User: A lone methionine sits in a glycine-rich stretch of this site, on a transglycosylase SLT domain-containing protein from Acetobacteraceae. How does the 65-residue minibinder engage it?

Target: MPVTLLACMIASAQHYHIPPRVLPVIQKVEGGATGMVHPNGDGSADLGLMQVNTRWVLPLADTHHLPVPQVAARLVSDVCFNIEASAIIMRTYIDEAHGDVIRAIGYYHSHTPTLGAAYRRKVLNMATSMFANKK

Starting binder: MKTLKELYKEFIKSIKDLENLTADELFMEFLKFIGRNSKDTIYIDKEDFDFIAEEIDGKIKFYLK

The two are predicted to dock like this:
């Protein structure tokens, strides 16, 4: 359902004021898919299309006024719920970074400086690959 | 590679004081168990979640497309 996926990314990016290329590039770098659960070994896992970390399940349940099992299931199986969750996360990180979108992209992966910097490089390289010739 | 159902059965054997947890608390503990006890990516169908929702809450409905 590529059209539905793109529509949800556009809608979520517009609603949360995320630059329009951020979510597609993160999805490509993460390589997530509907139904996917990737355990991290540290007691957390990454869920679904945007690989949303389980640390966000409680805050998302609180925000949406939904039970935890329902939030987890939708993060795994509901493409547009997962995309919106990633936009909420990115908005949170952009605000934490005082509007610095590039720093916020690093936070999506890790607040550890070296890991965040490596992730930012992966995302920037991917963005070049995806968008360089579209003018 | 273990299925979600197999992981849930292992989790239930491992957990103490099951009756003292709310459904939300139990499910958060299951997510932590998954995050600690597998390094293999798991792929889940919507029917797999129906089974877990029935076991934890008995009434939880998941919105699936």
């Amino acid at each position: 359902m590529p059209v539905t996926l793109l529509a949800c990314m556009i809608a979520s990016a517009q609603h949360y004021h995320i630059p329009p290329r951020v979510l597609p590039v993160i999805q490509k770098v993460e390589g997530g898919a509907t139904g996917m659960v990737h355990p991290n070994g540290d007691g957390s896992a990454d869920l679904g299309l945007m690989q949303v970390n389980t640390r966000w399940v409680l805050p998302l349940a609180d925000t949406h006024h939904l039970p935890v099992p329902q939030v987890a299931a939708r993060l795994v199986s509901d493409v547009c719920f997962n995309i919106e969750a990633s936009a909420i996360i990115m908005r949170t990180y952009i605000d934490e970074a005082h509007g610095d979108v590039i720093r916020a992209i690093g936070y999506y992966h890790s607040h550890t400086p070296t890991l965040g910097a490596a992730y930012r490089r992966k995302v920037l390289n991917m963005a070049t690959s995806m968008f360089a010739n579209k003018k | 590679m273990k299925t979600l159902k197999e992981l849930y059965k292992e989790f239930i054997k491992s957990i103490k004081d099951l009756e003292n947890l709310t459904a939300d608390e139990l499910f958060m503990e299951f997510l932590k168990f998954i995050g600690r006890n597998s390094k293999d990516t798991i792929y889940i169908d919507k029917e797999d979640f129906d089974f877990i929702a029935e076991e934890i809450d008995g009434k939880i409905k998941f919105y699936l497309k």

Advisor: All structures here are models, and every effect on binding is an estimate untested by experiment. A binder loop lies along the target, with Thr41 and Tyr43 against that methionine, Met36. The binder's second helix and later phenylalanines cover a hydrophobic patch around target Val68, Pro69 and Ala72.

User: What does R36K+S38E do?

Advisor: Predicted binding is improved, making this the working design. Binder Lys36 grazes target Gly41 and Gly43 as arginine does, and loop residue Glu38 rests on target Pro39 like serine. These contacts leave the gain unexplained.

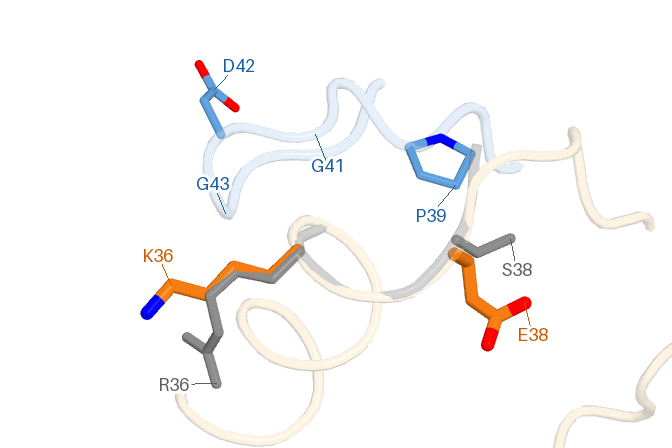
R36K+S38E near target Pro39 and Gly41 to Gly43, with old side chains gray, new ones orange and target residues blue. These views use one predicted model apiece and draw its polar contacts as dashes; the text goes by what most predictions agree on, which may be fewer bonds.

User: And D24M+T41L?

Advisor: The candidate ranks far lower, with no reliable placement. Binder Asp24 normally hydrogen-bonds to the backbone of target Val68, and Thr41 to target His38. Nonpolar replacements cannot supply those bonds, a plausible cause, though neither mutation is tested alone.

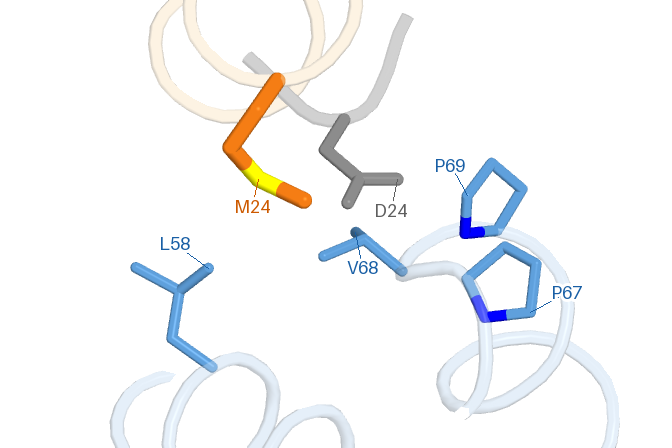
D24M overlaid on the earlier pose, near target Leu58 and Val68.

User: What about Y43E+Y63A?

Advisor: Predicted binding is sharply reduced, and the pose is uncertain. Glutamate probably covers target Met36 less well than binder Tyr43 does. Tyr63, in the binder's fourth helix, has no consistent contact here, but its removal could also matter.

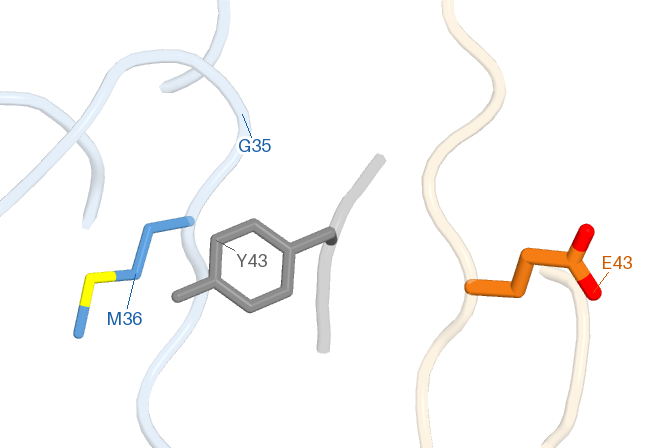
Y43E overlaid on the earlier pose, beside target Gly35 and Met36.

User: How does Y43I+K46T fare?

Advisor: It ranks lower. Binder Ile43 still meets target Met36, and Thr46 in the third helix keeps lysine's contact with target Ser77, so the contacts reveal no clear cause.

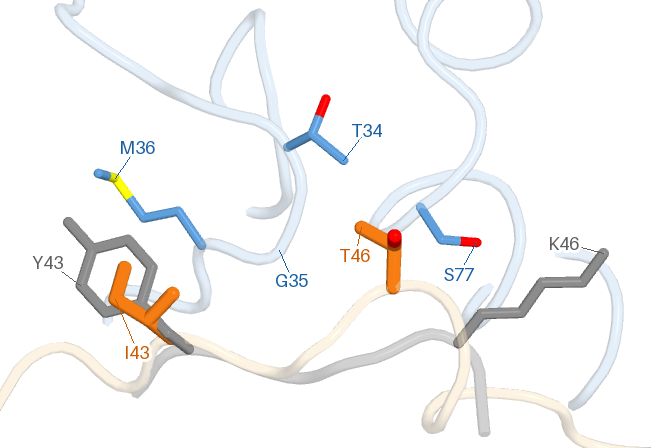
Y43I+K46T with target Met36 and Ser77.

User: Suppose the loop takes E38V+D40K?

Advisor: A much weaker binder is expected, with no dependable pose. In the working design, Glu38 lies against target Pro39, and Asp40 skims target Val37 and Pro39. Removing both acids and adding a positive charge may disturb the loop.

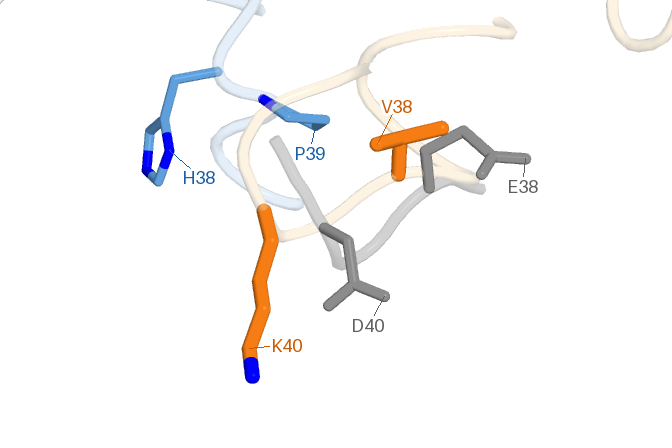
E38V+D40K overlaid on the earlier pose, near target His38 and Pro39.

User: What happens with I44V+F49L?

Advisor: It ranks higher, and both mutations carry forward. Binder Val44 keeps the backbone hydrogen bond to target Gly35 while its packing moves from target Val37 to Val76. Leu49, in the third helix, retains target Ala73 but leaves Val76, and binder Phe62 leaves target Pro69. The smaller side chains may fit together more comfortably.

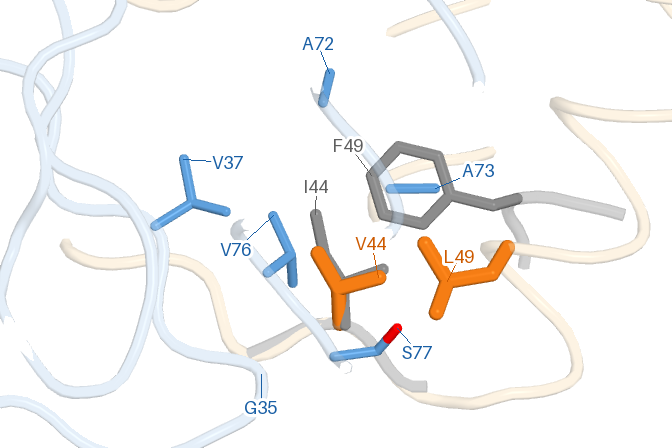
I44V+F49L among target Val37, Ala73 and Val76.

User: And G35S+D40Y?

Advisor: Predicted binding is greatly reduced, without a trustworthy pose. Binder Gly35, in the second helix, normally makes backbone hydrogen bonds with target Gly41, Asp42 and Gly43. So close an approach may leave no room for serine, although replacing binder Asp40, which brushes target Pro39, could contribute.

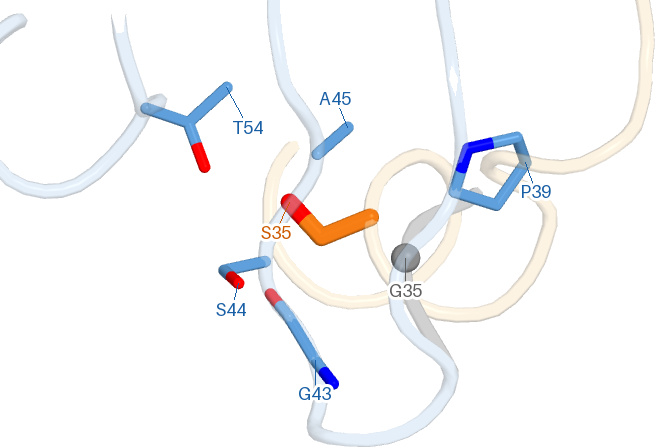
G35S overlaid on the earlier pose, near target Gly43 and Ser44.

User: What about G35Y+D40V at the same positions?

Advisor: This also ranks far lower and cannot be placed reliably. A tyrosine ring would plausibly crowd the target loop that glycine bonds to, but binder Asp40 again changes alongside it.

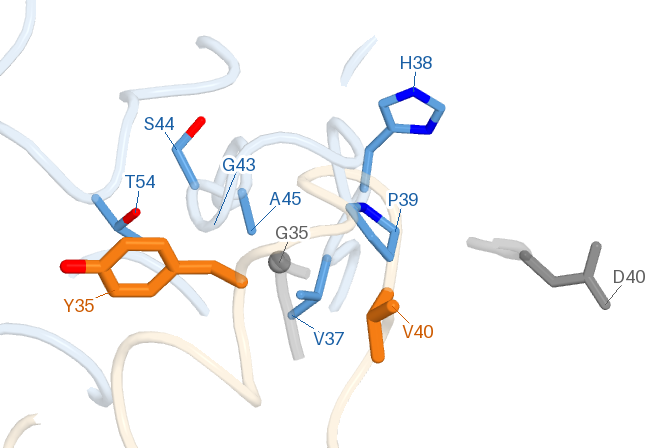
G35Y+D40V overlaid on the earlier pose, near target Pro39, Gly43 and Thr54.

User: How does K32R+I56F compare?

Advisor: It is expected to be a stronger binder and becomes the working design. Binder Arg32, like lysine, only grazes target Gly43. Phe56 in the third helix keeps isoleucine's contact with target Pro69, which binder Ile60 now also reaches. Aromatic rings stack well on proline, a possible explanation, though the mutations are not separated.

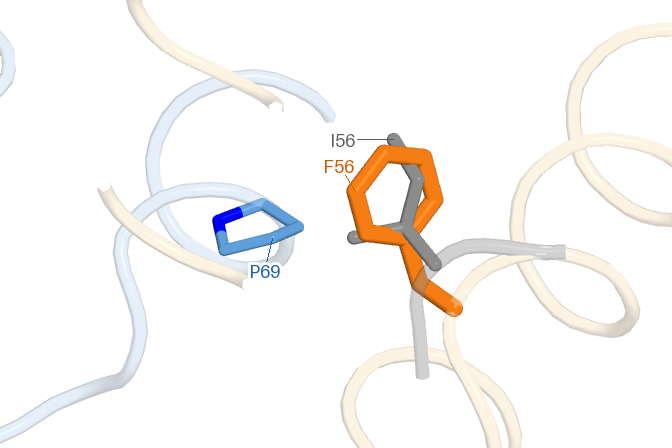
I56F beside target Pro69.

User: What does V44I+E47D do?

Advisor: Predicted binding is essentially unchanged, so the working design stays. Binder Ile44 keeps its backbone bond and adds packing against target Gly35 and Val37, while Leu49 gains target Ser77. Neither acid at binder position 47 holds a contact. This hints that valine was not the main source of the earlier gain.

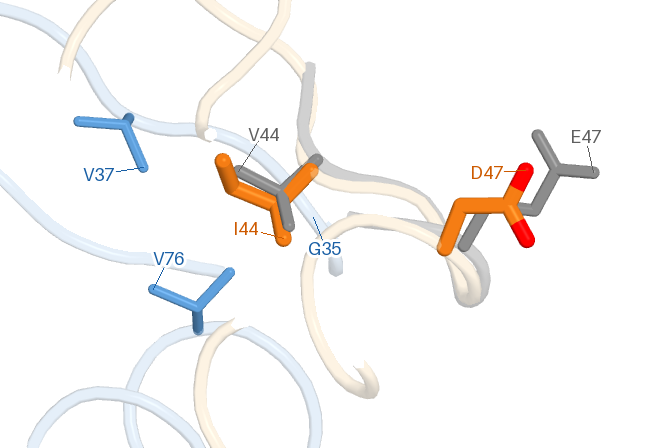
V44I+E47D with target Gly35, Val37 and Val76.

User: And I42L+Y43I in the loop?

Advisor: It ranks about level and is not kept. Binder Leu42 preserves the backbone hydrogen bond to target Val37 and adds packing there. Ile43 covers target Met36 as tyrosine does, suggesting that the ring is dispensable here.

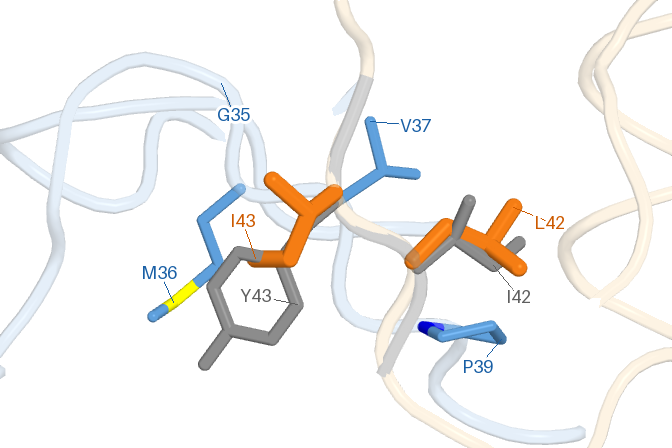
I42L+Y43I along target Met36 and Val37.

User: What follows from L49G+Y63T?

Advisor: Predicted binding is steeply reduced. Binder position 49 loses target Ala73, and position 63 loses Arg74, which the tyrosine touches in the working design. The pose shifts, and binder Phe56 comes off target Pro69. Both replacements remove packing surface, and glycine may also loosen the third helix.

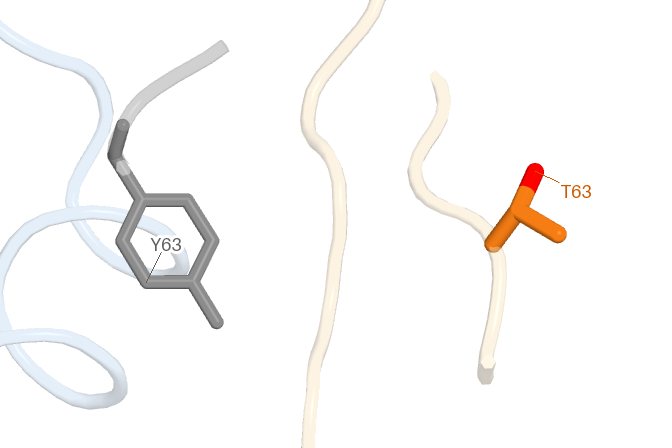
Y63T, with the old binder overlaid on the new pose.

User: How about Y43I+D50L?

Advisor: The ranking hardly moves, and the working design stands. Binder Ile43 again meets target Met36, while position 50 in the third helix makes no lasting contact either way. Binder Ile42 and Leu49 gain packing on target Val37 and Ser77 respectively, and Ile60 loses target Pro69.

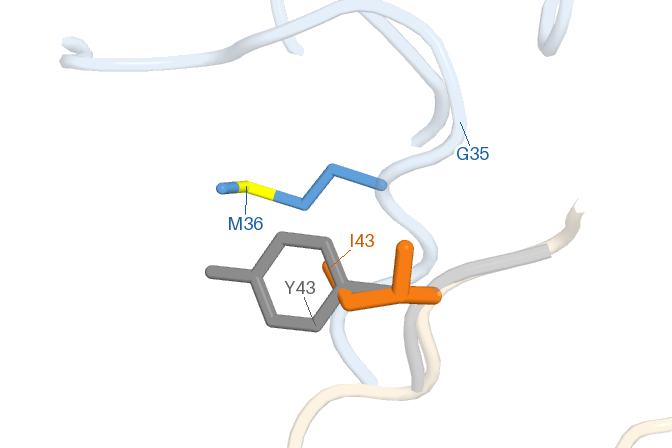
Y43I beside target Gly35 and Met36.

User: And D17G+L21M?

Advisor: Predicted binding is about the same, so neither is adopted. Both binder loop positions lack consistent target contact before and after, which probably explains their tolerance.

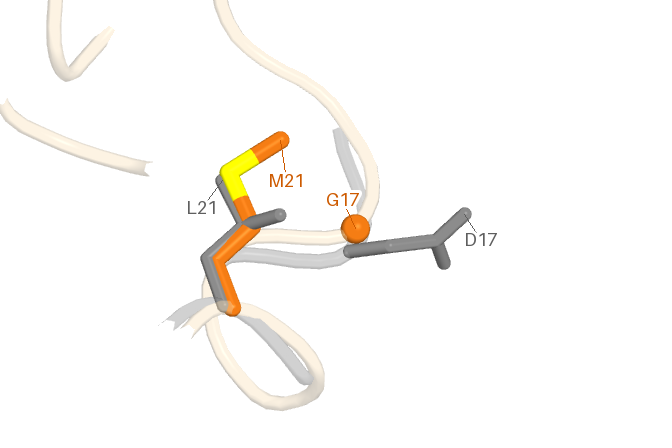
D17G+L21M on the binder.

User: What about D17G+I42L?

Advisor: This candidate also ranks alongside the working design without replacing it. Binder position 17 remains uninvolved, and Leu42 again adds packing to its backbone bond with target Val37, with no evident benefit.

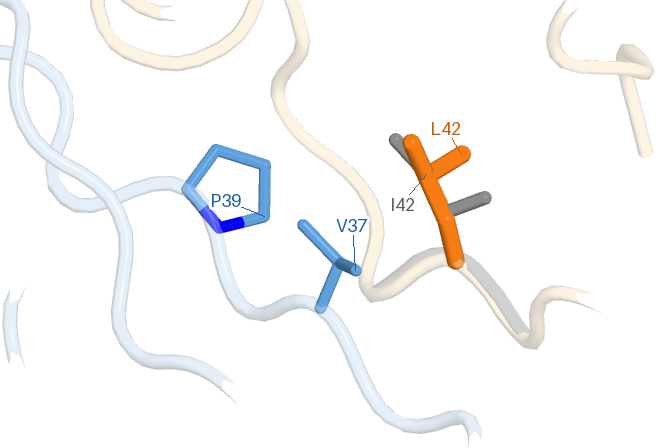
I42L near target Val37 and Pro39.

User: How does K36E+I42H fare?

Advisor: It is expected to be a weaker binder. Binder Glu36 presses on target Gly43, which lysine only skims, His42 keeps the backbone bond to target Val37, and Ile60 loses target Pro69. Either the charge reversal or the more polar loop residue could be responsible.

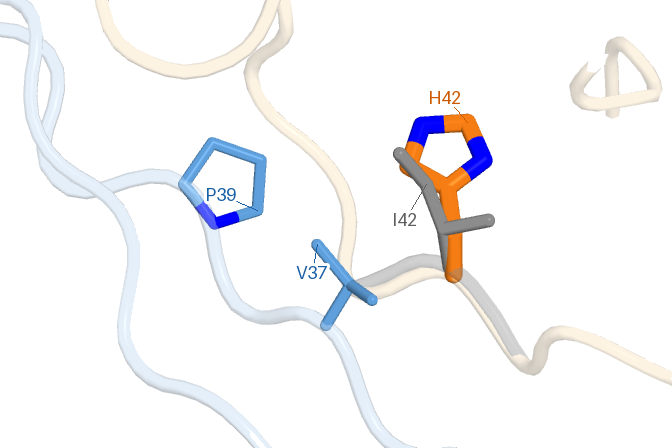
I42H near target Val37 and Pro39.

User: And I42L+I60V?

Advisor: Predicted binding is effectively unchanged, and the pair is set aside. Binder Leu42 adds packing on target Val37 and Leu49 reaches target Ser77, while the shorter Val60 in the fourth helix loses target Pro69. These changes may be minor or may cancel.

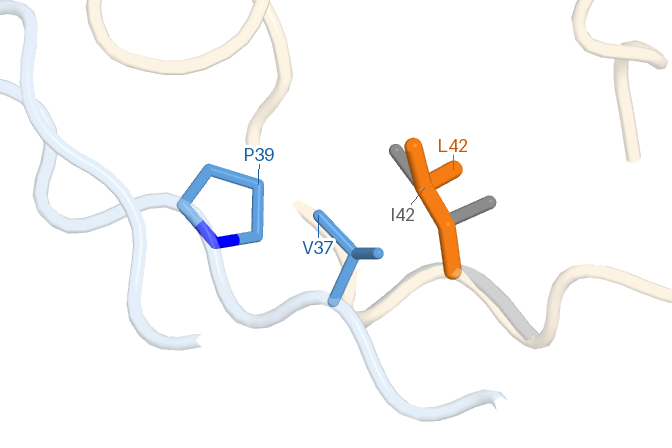
I42L beside target Val37 and Pro39.

User: Which design comes out best overall?

Advisor: The one carrying R36K+S38E, I44V+F49L and K32R+I56F. It ranks far higher than the start, and its interface is modelled with confidence.

Final binder: MKTLKELYKEFIKSIKDLENLTADELFMEFLRFIGKNEKDTIYVDKEDLDFIAEEFDGKIKFYLK

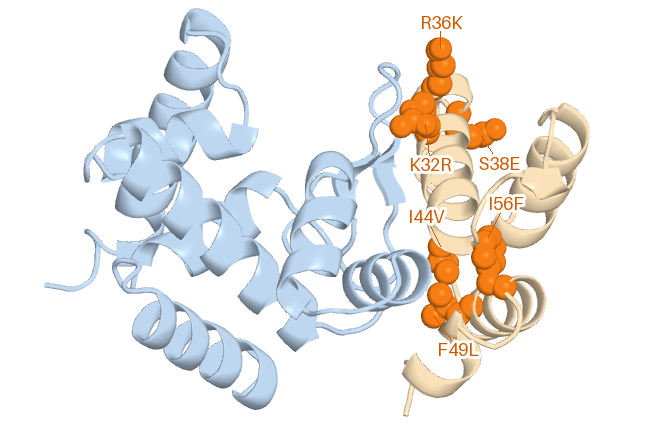
The final complex, with the target pale blue, the binder pale orange and side chains that differ from the start as orange spheres.

User: What does this target want from a binder?

Advisor: The predictions favor backbone pairing flanked by hydrophobic packing. Binder Gly35 bonds to the target's Gly41 to Gly43 loop, while binder positions 42 and 44 pair with target Val37 and Gly35. Isoleucine or leucine suits 42, valine or isoleucine suits 44, and tyrosine at 43 covers target Met36, with isoleucine tolerated in some combinations. Binder Asp24 and Thr41 add hydrogen bonds to target Val68 and His38.

Over the target's helices, the favored design places hydrophobic Phe27, Met28 and Leu31, along with Leu49 on target Ala73, Phe56 on Pro69 and Tyr63 on Arg74.

Because the mutations come in pairs, the cautions are inferences. The predictions disfavor enlarging binder Gly35 or replacing Asp40, making positions 24 and 41 nonpolar, putting an acid at 43, combining Glu36 with His42, and cutting down 49 and 63. Extra packing on target Val37 brings no clear predicted gain.